# Reading the surface of a Rhizobium DUF4263 protein

A tyrosine on a strand offers its aromatic ring at one part of this site, on a DUF4263 domain-containing protein from Rhizobium. Arginines, lysines and histidines supply much of the remaining surface. The starting binder was an 85-residue helical miniprotein. All structures and binding effects described here are computed predictions, not measurements.

Target sequence: MERHVRTMLKLREIDRNFKRRSFNDGVYSATFPFVELANDKPVKILKPIYLGQDDPSRILDHGNKWLFTVNRLKQLLPRDIVFAVEGPTGQSSRRRAFQEAIDQFRASDIQVVDATREHELLEAVRS

Starting binder: SDEETEKDERIDRLVERYRRRYPGHEEAWDIIEEIVEILAGPPESGALARLREELARLGGRAAPLPDADRLIAELEREIRRILRE

Structure prediction before any mutation:
């Protein structure tokens, strides 16, 4: 999924505005693949997240990892954070876990867009 | 800068090439791309080992990505080469 997002950004010639960056608070670190910089300062993060794991608890575990990461590093990260998500197909328990993860992201002021919908992704990147 | 951007583009092309050889396997590739992000950044103690274990556990539950260990070793070698140039 990260490759899909990168390809779409290149086709719109906006990929050069985003670079890979790591953030570290002395104890915890994480690397984000798409960080927009203005005057060498991070101003936006776009993180593609795959949430189509084959059981509901794995979906929640993966979503919770990235929610924890954003909350842990919050003082180092820009306020503008976008998760571009790909959700499960099929069974309702996986879809309920996916919706719960998205609700938790939004409760932490993280913007969520559908990574498979180019219009939504471009709107979030350009805003 | 420009050197950092060029190295990132080379890493992206490398990963895209390998991903095209093994289409599908979306959950495995999600883990592998996180491994790539670790390899492309500052060294982190233990993070790579944890992600390799996660990938191995995935192989026990679903159709595994063929040769995942060899793939990771090749990616690590090539990424380190790109970063040293």
């Amino acid at each position: 999924m990260e490759r899909h997002v990168r390809t779409m950004l290149k086709l719109r010639e906006i990929d050069r505005n985003f670079k890979r960056r790591s953030f570290n608070d002395g104890v915890y670190s994480a690397t984000f693949p798409f960080v927009e910089l203005a005057n060498d300062k991070p101003v936006k993060i776009l993180k593609p997240i795959y949430l189509g794991q084959d059981d509901p608890s794995r979906i929640l575990d993966h979503g919770n990892k990235w929610l924890f990461t954003v909350n842990r590093l919050k003082q180092l990260l820009p306020r503008d954070i976008v998760f571009a998500v790909e959700g499960p197909t099929g069974q309702s328990s996986r879809r309920r876990a996916f919706q719960e993860a998205i609700d938790q992201f939004r409760a932490s002021d993280i913007q969520v867009v559908d990574a498979t919908r180019e219009h939504e992704l471009l709107e979030a990147v350009r805003s | 800068s420009d050197e950092e951007t060029e190295k990132d583009e080379r890493i992206d092309r490398l990963v895209e090439r390998y991903r095209r050889r093994y289409p599908g396997h979306e959950e495995a590739w999600d883990i592998i791309e996180e491994i790539v992000e670790i390899l492309a950044g500052p060294p982190e103690s233990g993070a790579l080992a944890r992600l390799r274990e996660e990938l191995a556990r995935l192989g026990g539950r679903a159709a595994p990505l063929p040769d995942a260990d060899r793939l990771i070793a090749e990616l690590e070698r090539e990424i380190r080469r790109i970063l040293r140039e």

At the outset, the binder's first helix faced target Arg3, Arg6, Lys19 and Arg20, while its second ran from the strand residue Tyr50 past His62 and Lys65 to Arg20. Each variant was made from the best design so far and compared with it. Swaps always refer to binder positions.

## 1. E37D/R57A

With E37D in helix 2 and R57A in helix 3, the binder became more likely to bind, by the model. The shorter Asp37 kept the glutamate's salt bridge to target Arg20 and its packing on Pro33, but no longer rested on Thr31. Position 57 had no steady contact before or after. Elsewhere, binder Glu34 came to pack on target Trp66. Neither swap could be credited alone, and both were carried forward.

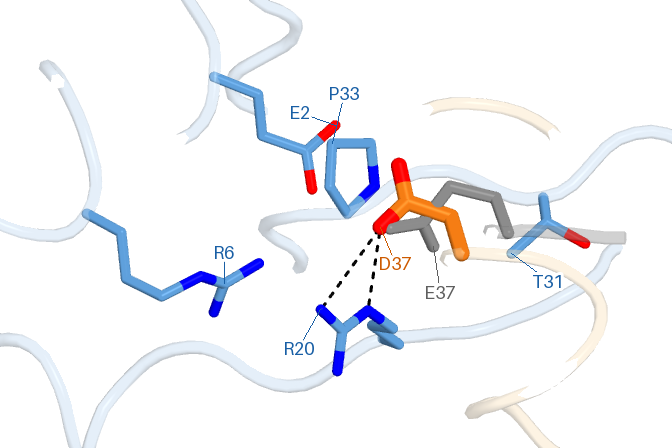
E37D beside target Glu2, Arg20, Thr31 and Pro33, with the old side chain gray, the new one orange and target residues blue. These views use one predicted model apiece and draw its polar contacts as dashes; the description keeps to bonds found in a majority of the models.

## 2. D37T

Changing the same helix 2 position with D37T made predicted binding less likely. Threonine hydrogen-bonded to target Glu2 and packed on Thr31 and Pro33, but gave up the salt bridge to Arg20. That charge pair was apparently worth more than relief from the nearby negative charge of Glu2. Asp37 stayed.

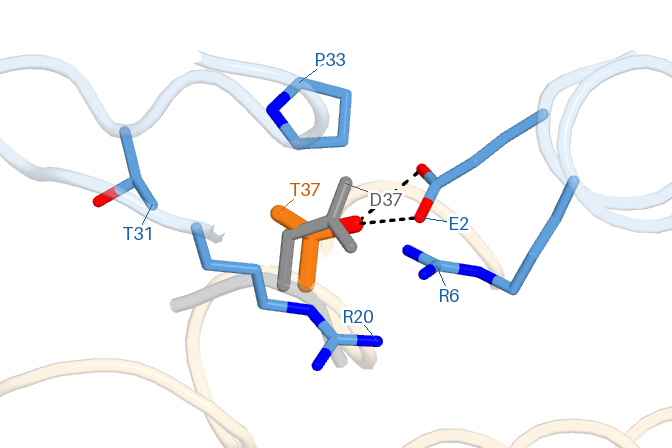
D37T with target Glu2, Arg20, Thr31 and Pro33.

## 3. E27K/E44L

The variant combining E27K in helix 2 with E44L in the following loop was far less likely to bind, by the model, and could not be placed reliably. Binder Glu27 had formed a salt bridge with target Arg58, and Glu44 had hydrogen-bonded to Ser29 and Thr31. A lysine facing an arginine is a plausible cause, though the two swaps were not separated. Both were dropped.

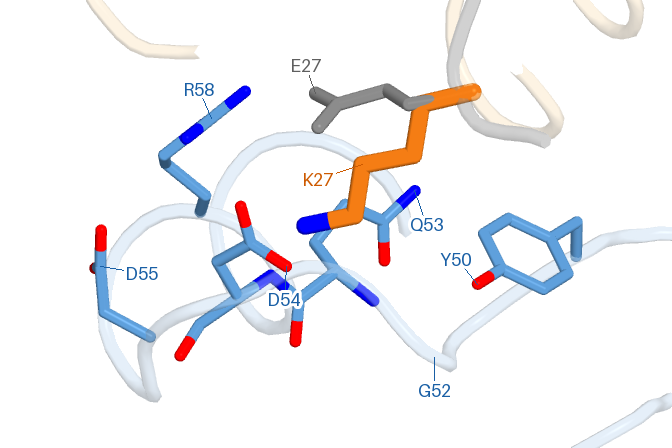
E27K laid onto the earlier design's pose, near target Tyr50, Gln53 and Arg58.

## 4. D30Y

D30Y, in helix 2, raised the modelled likelihood of binding. Aspartate had packed on target Tyr50 and hydrogen-bonded to His62. Tyrosine lost that bond but packed on both Tyr50 and Met1, and binder Glu27 regained contact with Tyr50. A broad ring probably covered this partly nonpolar patch better than a small carboxylate. The swap was kept.

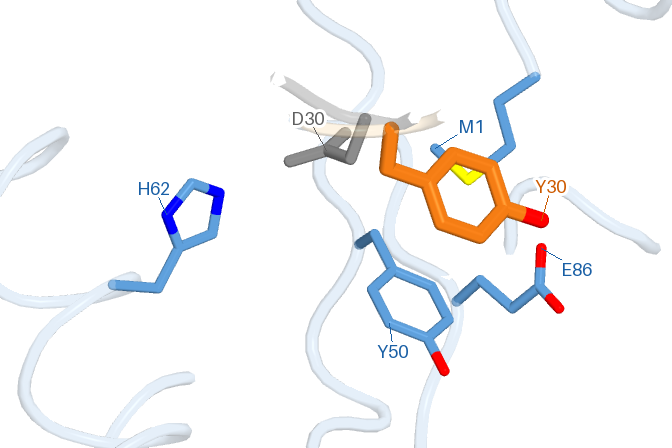
D30Y among target Met1, Tyr50, His62 and Glu86.

## 5. D2E/E34A

Pairing D2E in helix 1 with E34A in helix 2 left the binder far less likely to bind in the model, with no dependable pose. Binder Asp2 had paired with target Arg16. Glu34 had done more, forming a salt bridge to Lys65 and hydrogen bonds to His62 and Trp66, none of which an alanine side chain can make. That loss was the likelier cause, and the variant was discarded.

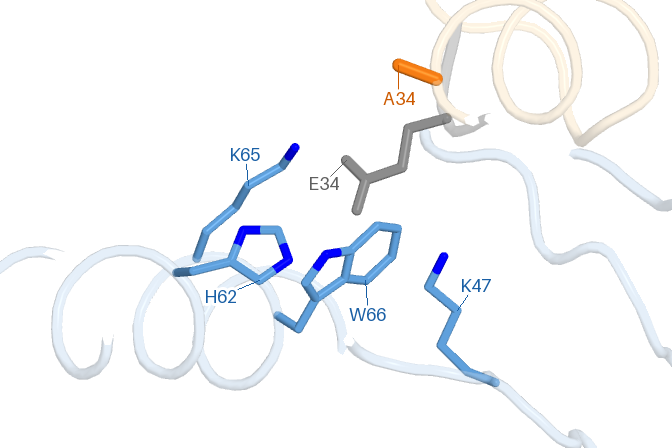
E34A laid onto the earlier design's pose, facing target Lys47, His62, Lys65 and Trp66.

## 6. S1W/D2E

For S1W/D2E, at the binder's N-terminus, the model judged binding less likely. Tryptophan merely preserved serine's backbone hydrogen bond to target Lys19, while the longer glutamate lost the salt bridge to Arg16. Neither swap was kept. Since D2E cost less here than in variant 5, suspicion for that earlier collapse fell more heavily on E34A.

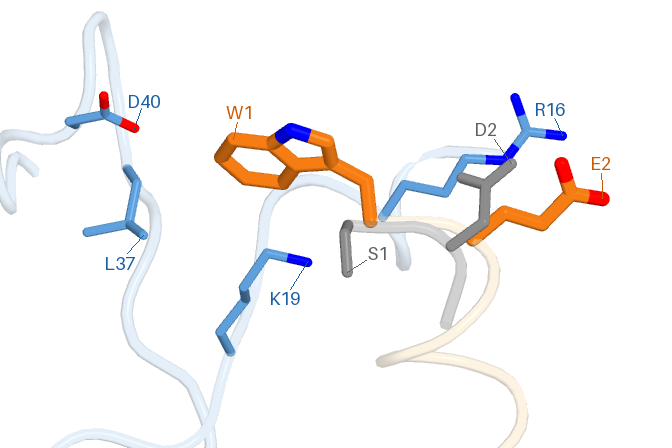
S1W/D2E near target Arg16 and Lys19.

## 7. E33A/E54R

Predicted binding became far less likely with E33A in helix 2 and E54R in helix 3, and no convincing complex emerged. Binder Glu33 had hydrogen-bonded to the backbone of target Met1 and Glu2, while Glu54 had only grazed Lys65. The pair removed those bonds and put a positive charge near a lysine. Either change may have hurt, and both were rejected.

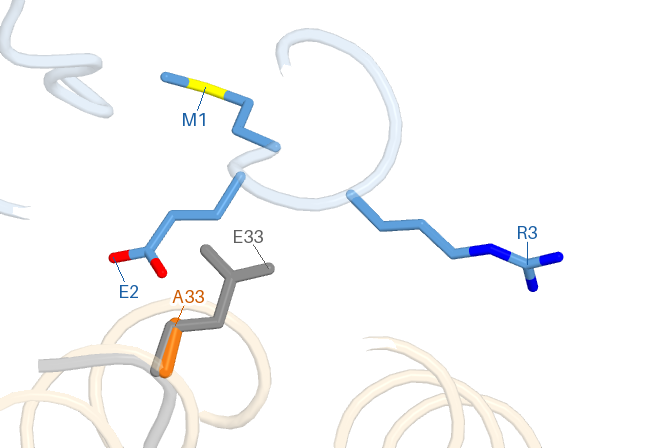
E33A laid onto the earlier design's pose, beside target Met1, Glu2 and Arg3.

## 8. D8N

The single swap D8N, in helix 1, made the binder far less likely to bind, by the model. Asparagine still packed on target Arg20 and hydrogen-bonded to its backbone, but the salt bridge was gone. Binder Asp12 took up a bridge to Arg20, while the helix lost contacts with target Lys10 and Lys19. Because the two side chains are so similar in size, the negative charge was probably what mattered. Asp8 was retained.

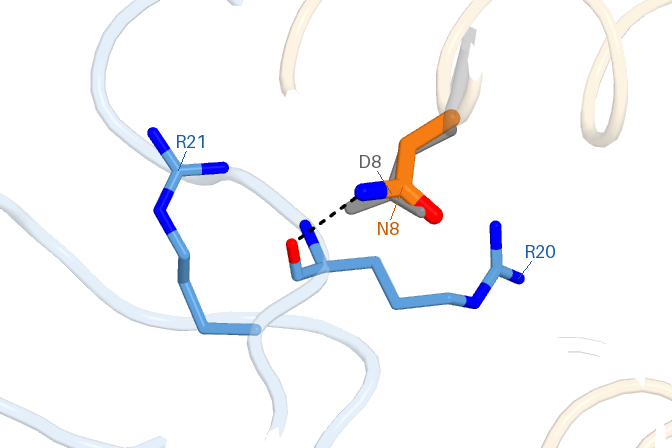
D8N with target Arg20 and Arg21, the old binder laid onto the new pose.

## 9. E34Y/R61N

E34Y in helix 2, together with R61N in helix 3, sharply lowered the predicted chance of binding and left the pose uncertain. Tyrosine removed the carboxylate that had engaged target His62, Lys65 and Trp66. Binder Arg61 had packed on target Arg58 despite their like charges. The result echoed variant 5, although position 34 had again changed in company. The pair was set aside.

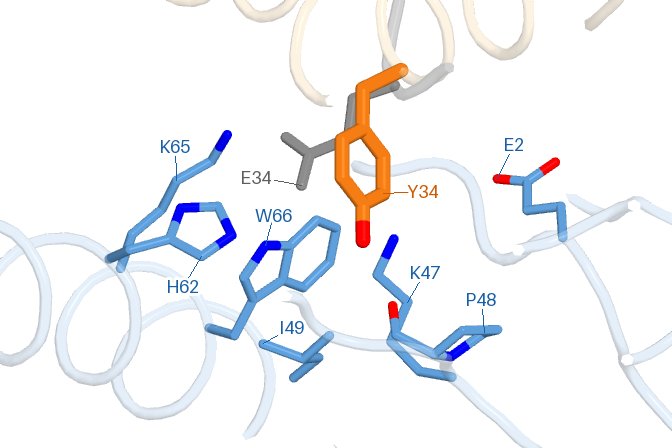
E34Y laid onto the earlier design's pose, near target Lys47, His62, Lys65 and Trp66.

## 10. A47L

After A47L, in helix 3, the binder was about as likely to bind as before, by the model. Alanine had only brushed target Ser29, whereas leucine packed on Lys65 and Trp66. Contacts along helix 1 were rearranged as well. The added nonpolar surface brought no net gain, so Ala47 remained.

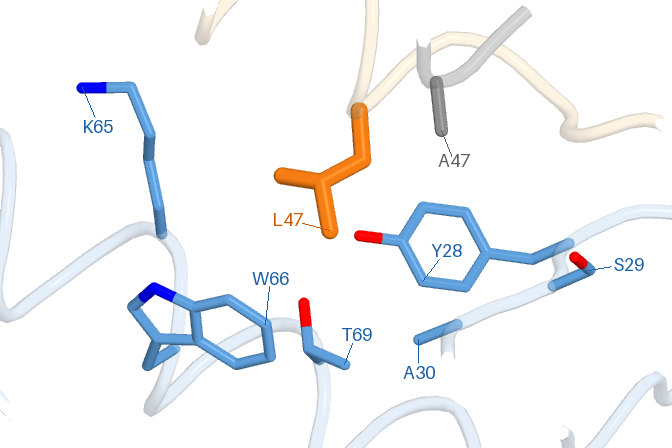
A47L near target Ser29, Lys65 and Trp66.

## 11. E26V

The model found E26V, in helix 2, more likely to bind. Glutamate no longer had a steady contact in the best design so far, but valine packed on target Tyr50. The pose shifted, bringing binder Asp8 into a salt bridge with target Arg12. A compact nonpolar group seemed to suit the tyrosine ring, although the shift may also have contributed. Val26 was carried forward.

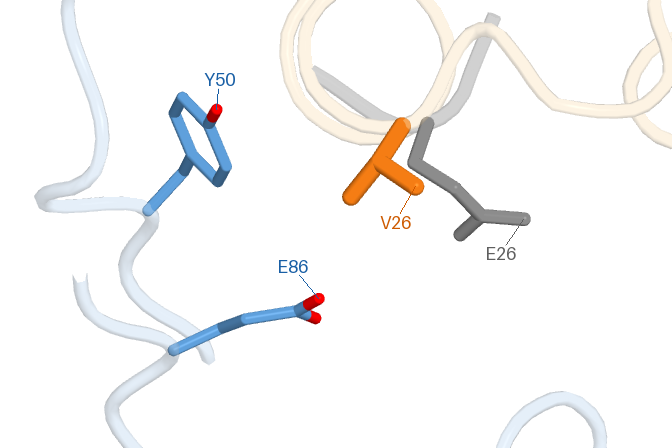
E26V beside target Tyr50 and Glu86, the old binder laid onto the new pose.

## 12. E34W

On its own, E34W in helix 2 made binding far less likely in the model, which found no reliable placement. In the shifted pose, binder Glu34 had formed a salt bridge with target Lys47. Small and aromatic replacements had now all accompanied large losses, so the missing carboxylate was a simpler explanation than bulk alone. Glu34 stayed.

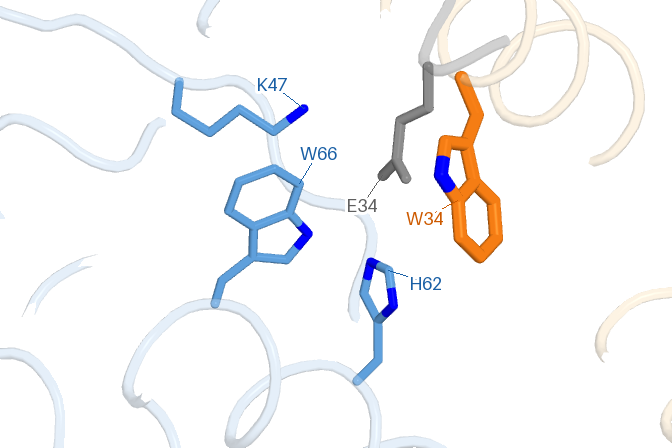
E34W laid onto the earlier design's pose, with target Lys47, His62 and Trp66.

## 13. E16Y/R19M

Two helix 1 swaps, E16Y/R19M, left the predicted likelihood of binding essentially unchanged. Tyrosine kept the packing on target Leu9 but lost the salt bridge to Arg6. Methionine touched target His4, where arginine had lain on Val5 and Leu9. Either these contacts mattered little or the changes offset one another. Neither was adopted.

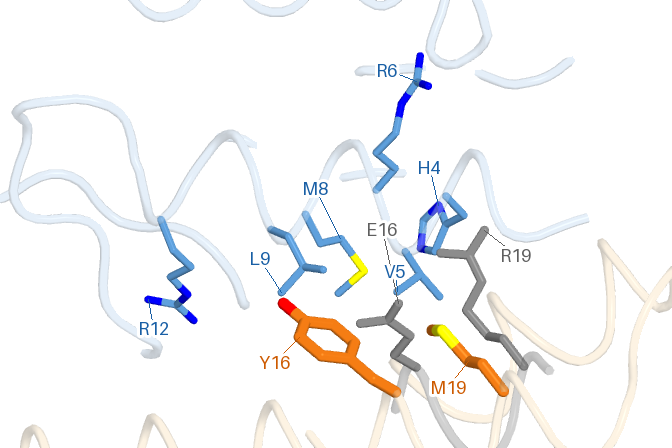
E16Y/R19M along target His4, Val5, Arg6 and Leu9.

## 14. E4Y

With E4Y, early in helix 1, the model rated binding about equally likely. The salt bridge to target Arg21 gave way to a glancing contact with Arg20. Binder Asp8 lost its bridge to Arg12, while Asp12 gained one to Arg6. This helix could apparently trade partners among the target's arginines at little cost. Glu4 was left in place.

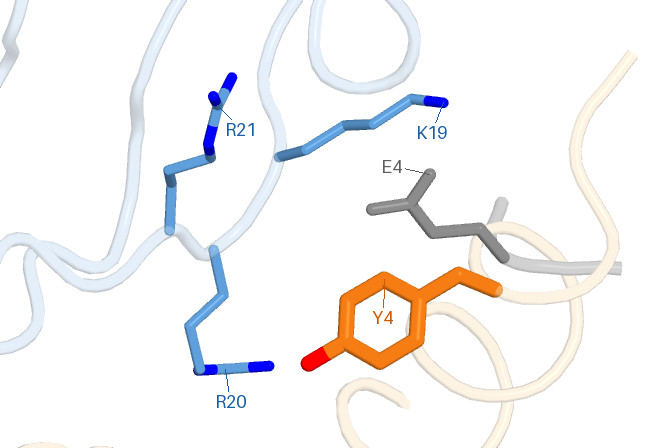
E4Y near target Lys19, Arg20 and Arg21.

## 15. R19Y/E44W

Placing R19Y in helix 1 and E44W in the loop after helix 2 gave a variant far less likely to bind, by the model. The pose moved: Tyr19 packed on target Arg12 in place of Val5 and Leu9, and Trp44 lost the glutamate's contact with Ser29. Binder Arg61 also lost a salt bridge to target Asp54. The two large rings may have disturbed the fit, but neither could be singled out. Both were dropped.

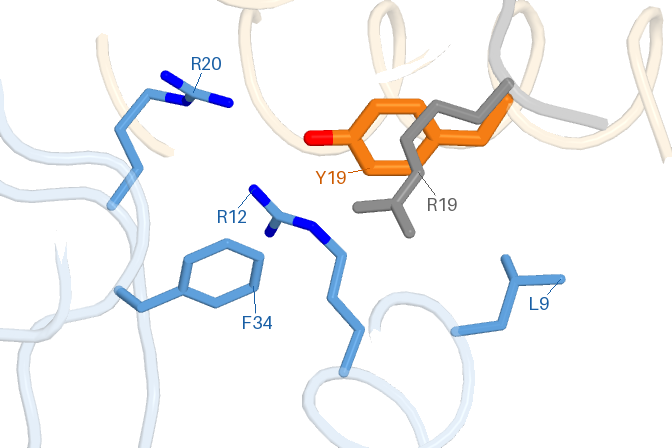
R19Y with target Leu9, Arg12 and Arg20, the old binder laid onto the new pose.

## 16. R20T

R20T, in helix 1, made no appreciable difference to how likely binding was predicted to be. The binder's Arg20 had sat near the like charge of target Arg6, and threonine made no steady contact. Any repulsion it relieved was presumably weak, and the swap was not kept.

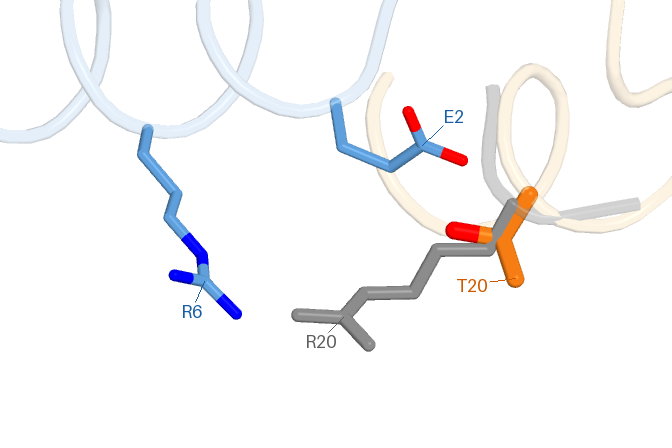
R20T near target Glu2 and Arg6.

## 17. E44G/A63G

Two loop swaps, E44G/A63G, made the design more likely to bind, by the model. Neither glycine had a steady target contact, and position 44 gave up its packing on Ser29. The pose shifted: binder Glu34 and Glu54 formed salt bridges with target Lys65, Asp37 packed on Arg20, and Asp8 left Arg12. Local contacts did not explain the gain, though more flexible loops may have let the helices settle differently. Both swaps were kept.

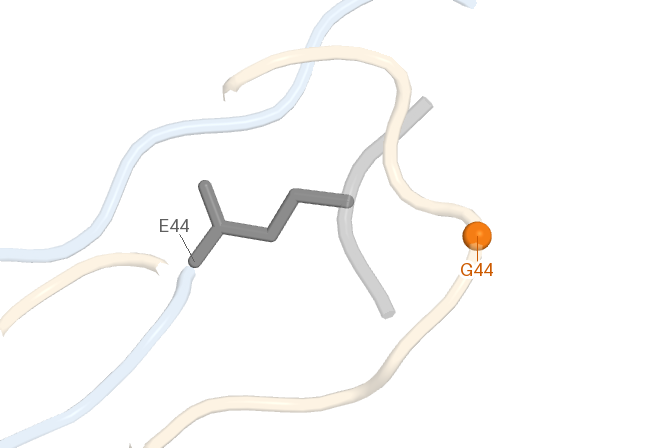
E44G with the old binder laid onto the new pose and no target residue close enough to be drawn.

## What this target wants from a binder

The best design overall carried E26V, D30Y, E37D, E44G, R57A and A63G. By the model, it was far more likely to bind than the starting design, and its interface was predicted with confidence.

Final binder: SDEETEKDERIDRLVERYRRRYPGHVEAWYIIEEIVDILAGPPGSGALARLREELAALGGRAGPLPDADRLIAELEREIRRILRE

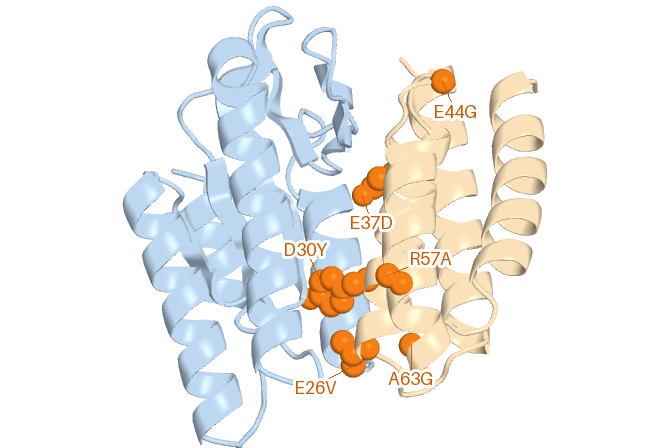
The final complex, with the target pale blue, the binder pale orange and side chains that differ from the start as orange spheres.

The predictions favored carboxylates facing the target's basic residues. Binder Asp8 and Asp37 both paired with target Arg20 in the final complex, and Glu34 bridged to Lys65 while packing on Trp66. A single swap to a neutral residue lowered predicted binding at each of these positions. Binder Glu27, paired with target Arg58, and Glu54, paired with Lys65, fitted the same pattern, though they were changed only alongside other residues, as was Glu33.

Around target Tyr50, the predictions favored nonpolar packing: a compact valine at binder position 26 and a tyrosine at 30. In the final pose, that tyrosine also packed on target Pro48 and Ile49 and hydrogen-bonded to His4 and Glu86. The two loop glycines were favored as a pair, for reasons that remained uncertain.

Extra bulk at binder positions 4, 16 and 47 brought no predicted gain, and variants with large rings at 1, or at 19 and 44, fared worse. Above all, the predictions argued against neutralizing the acids at 8, 34 and 37, and, more tentatively, against placing positive charges opposite target Arg58 and Lys65.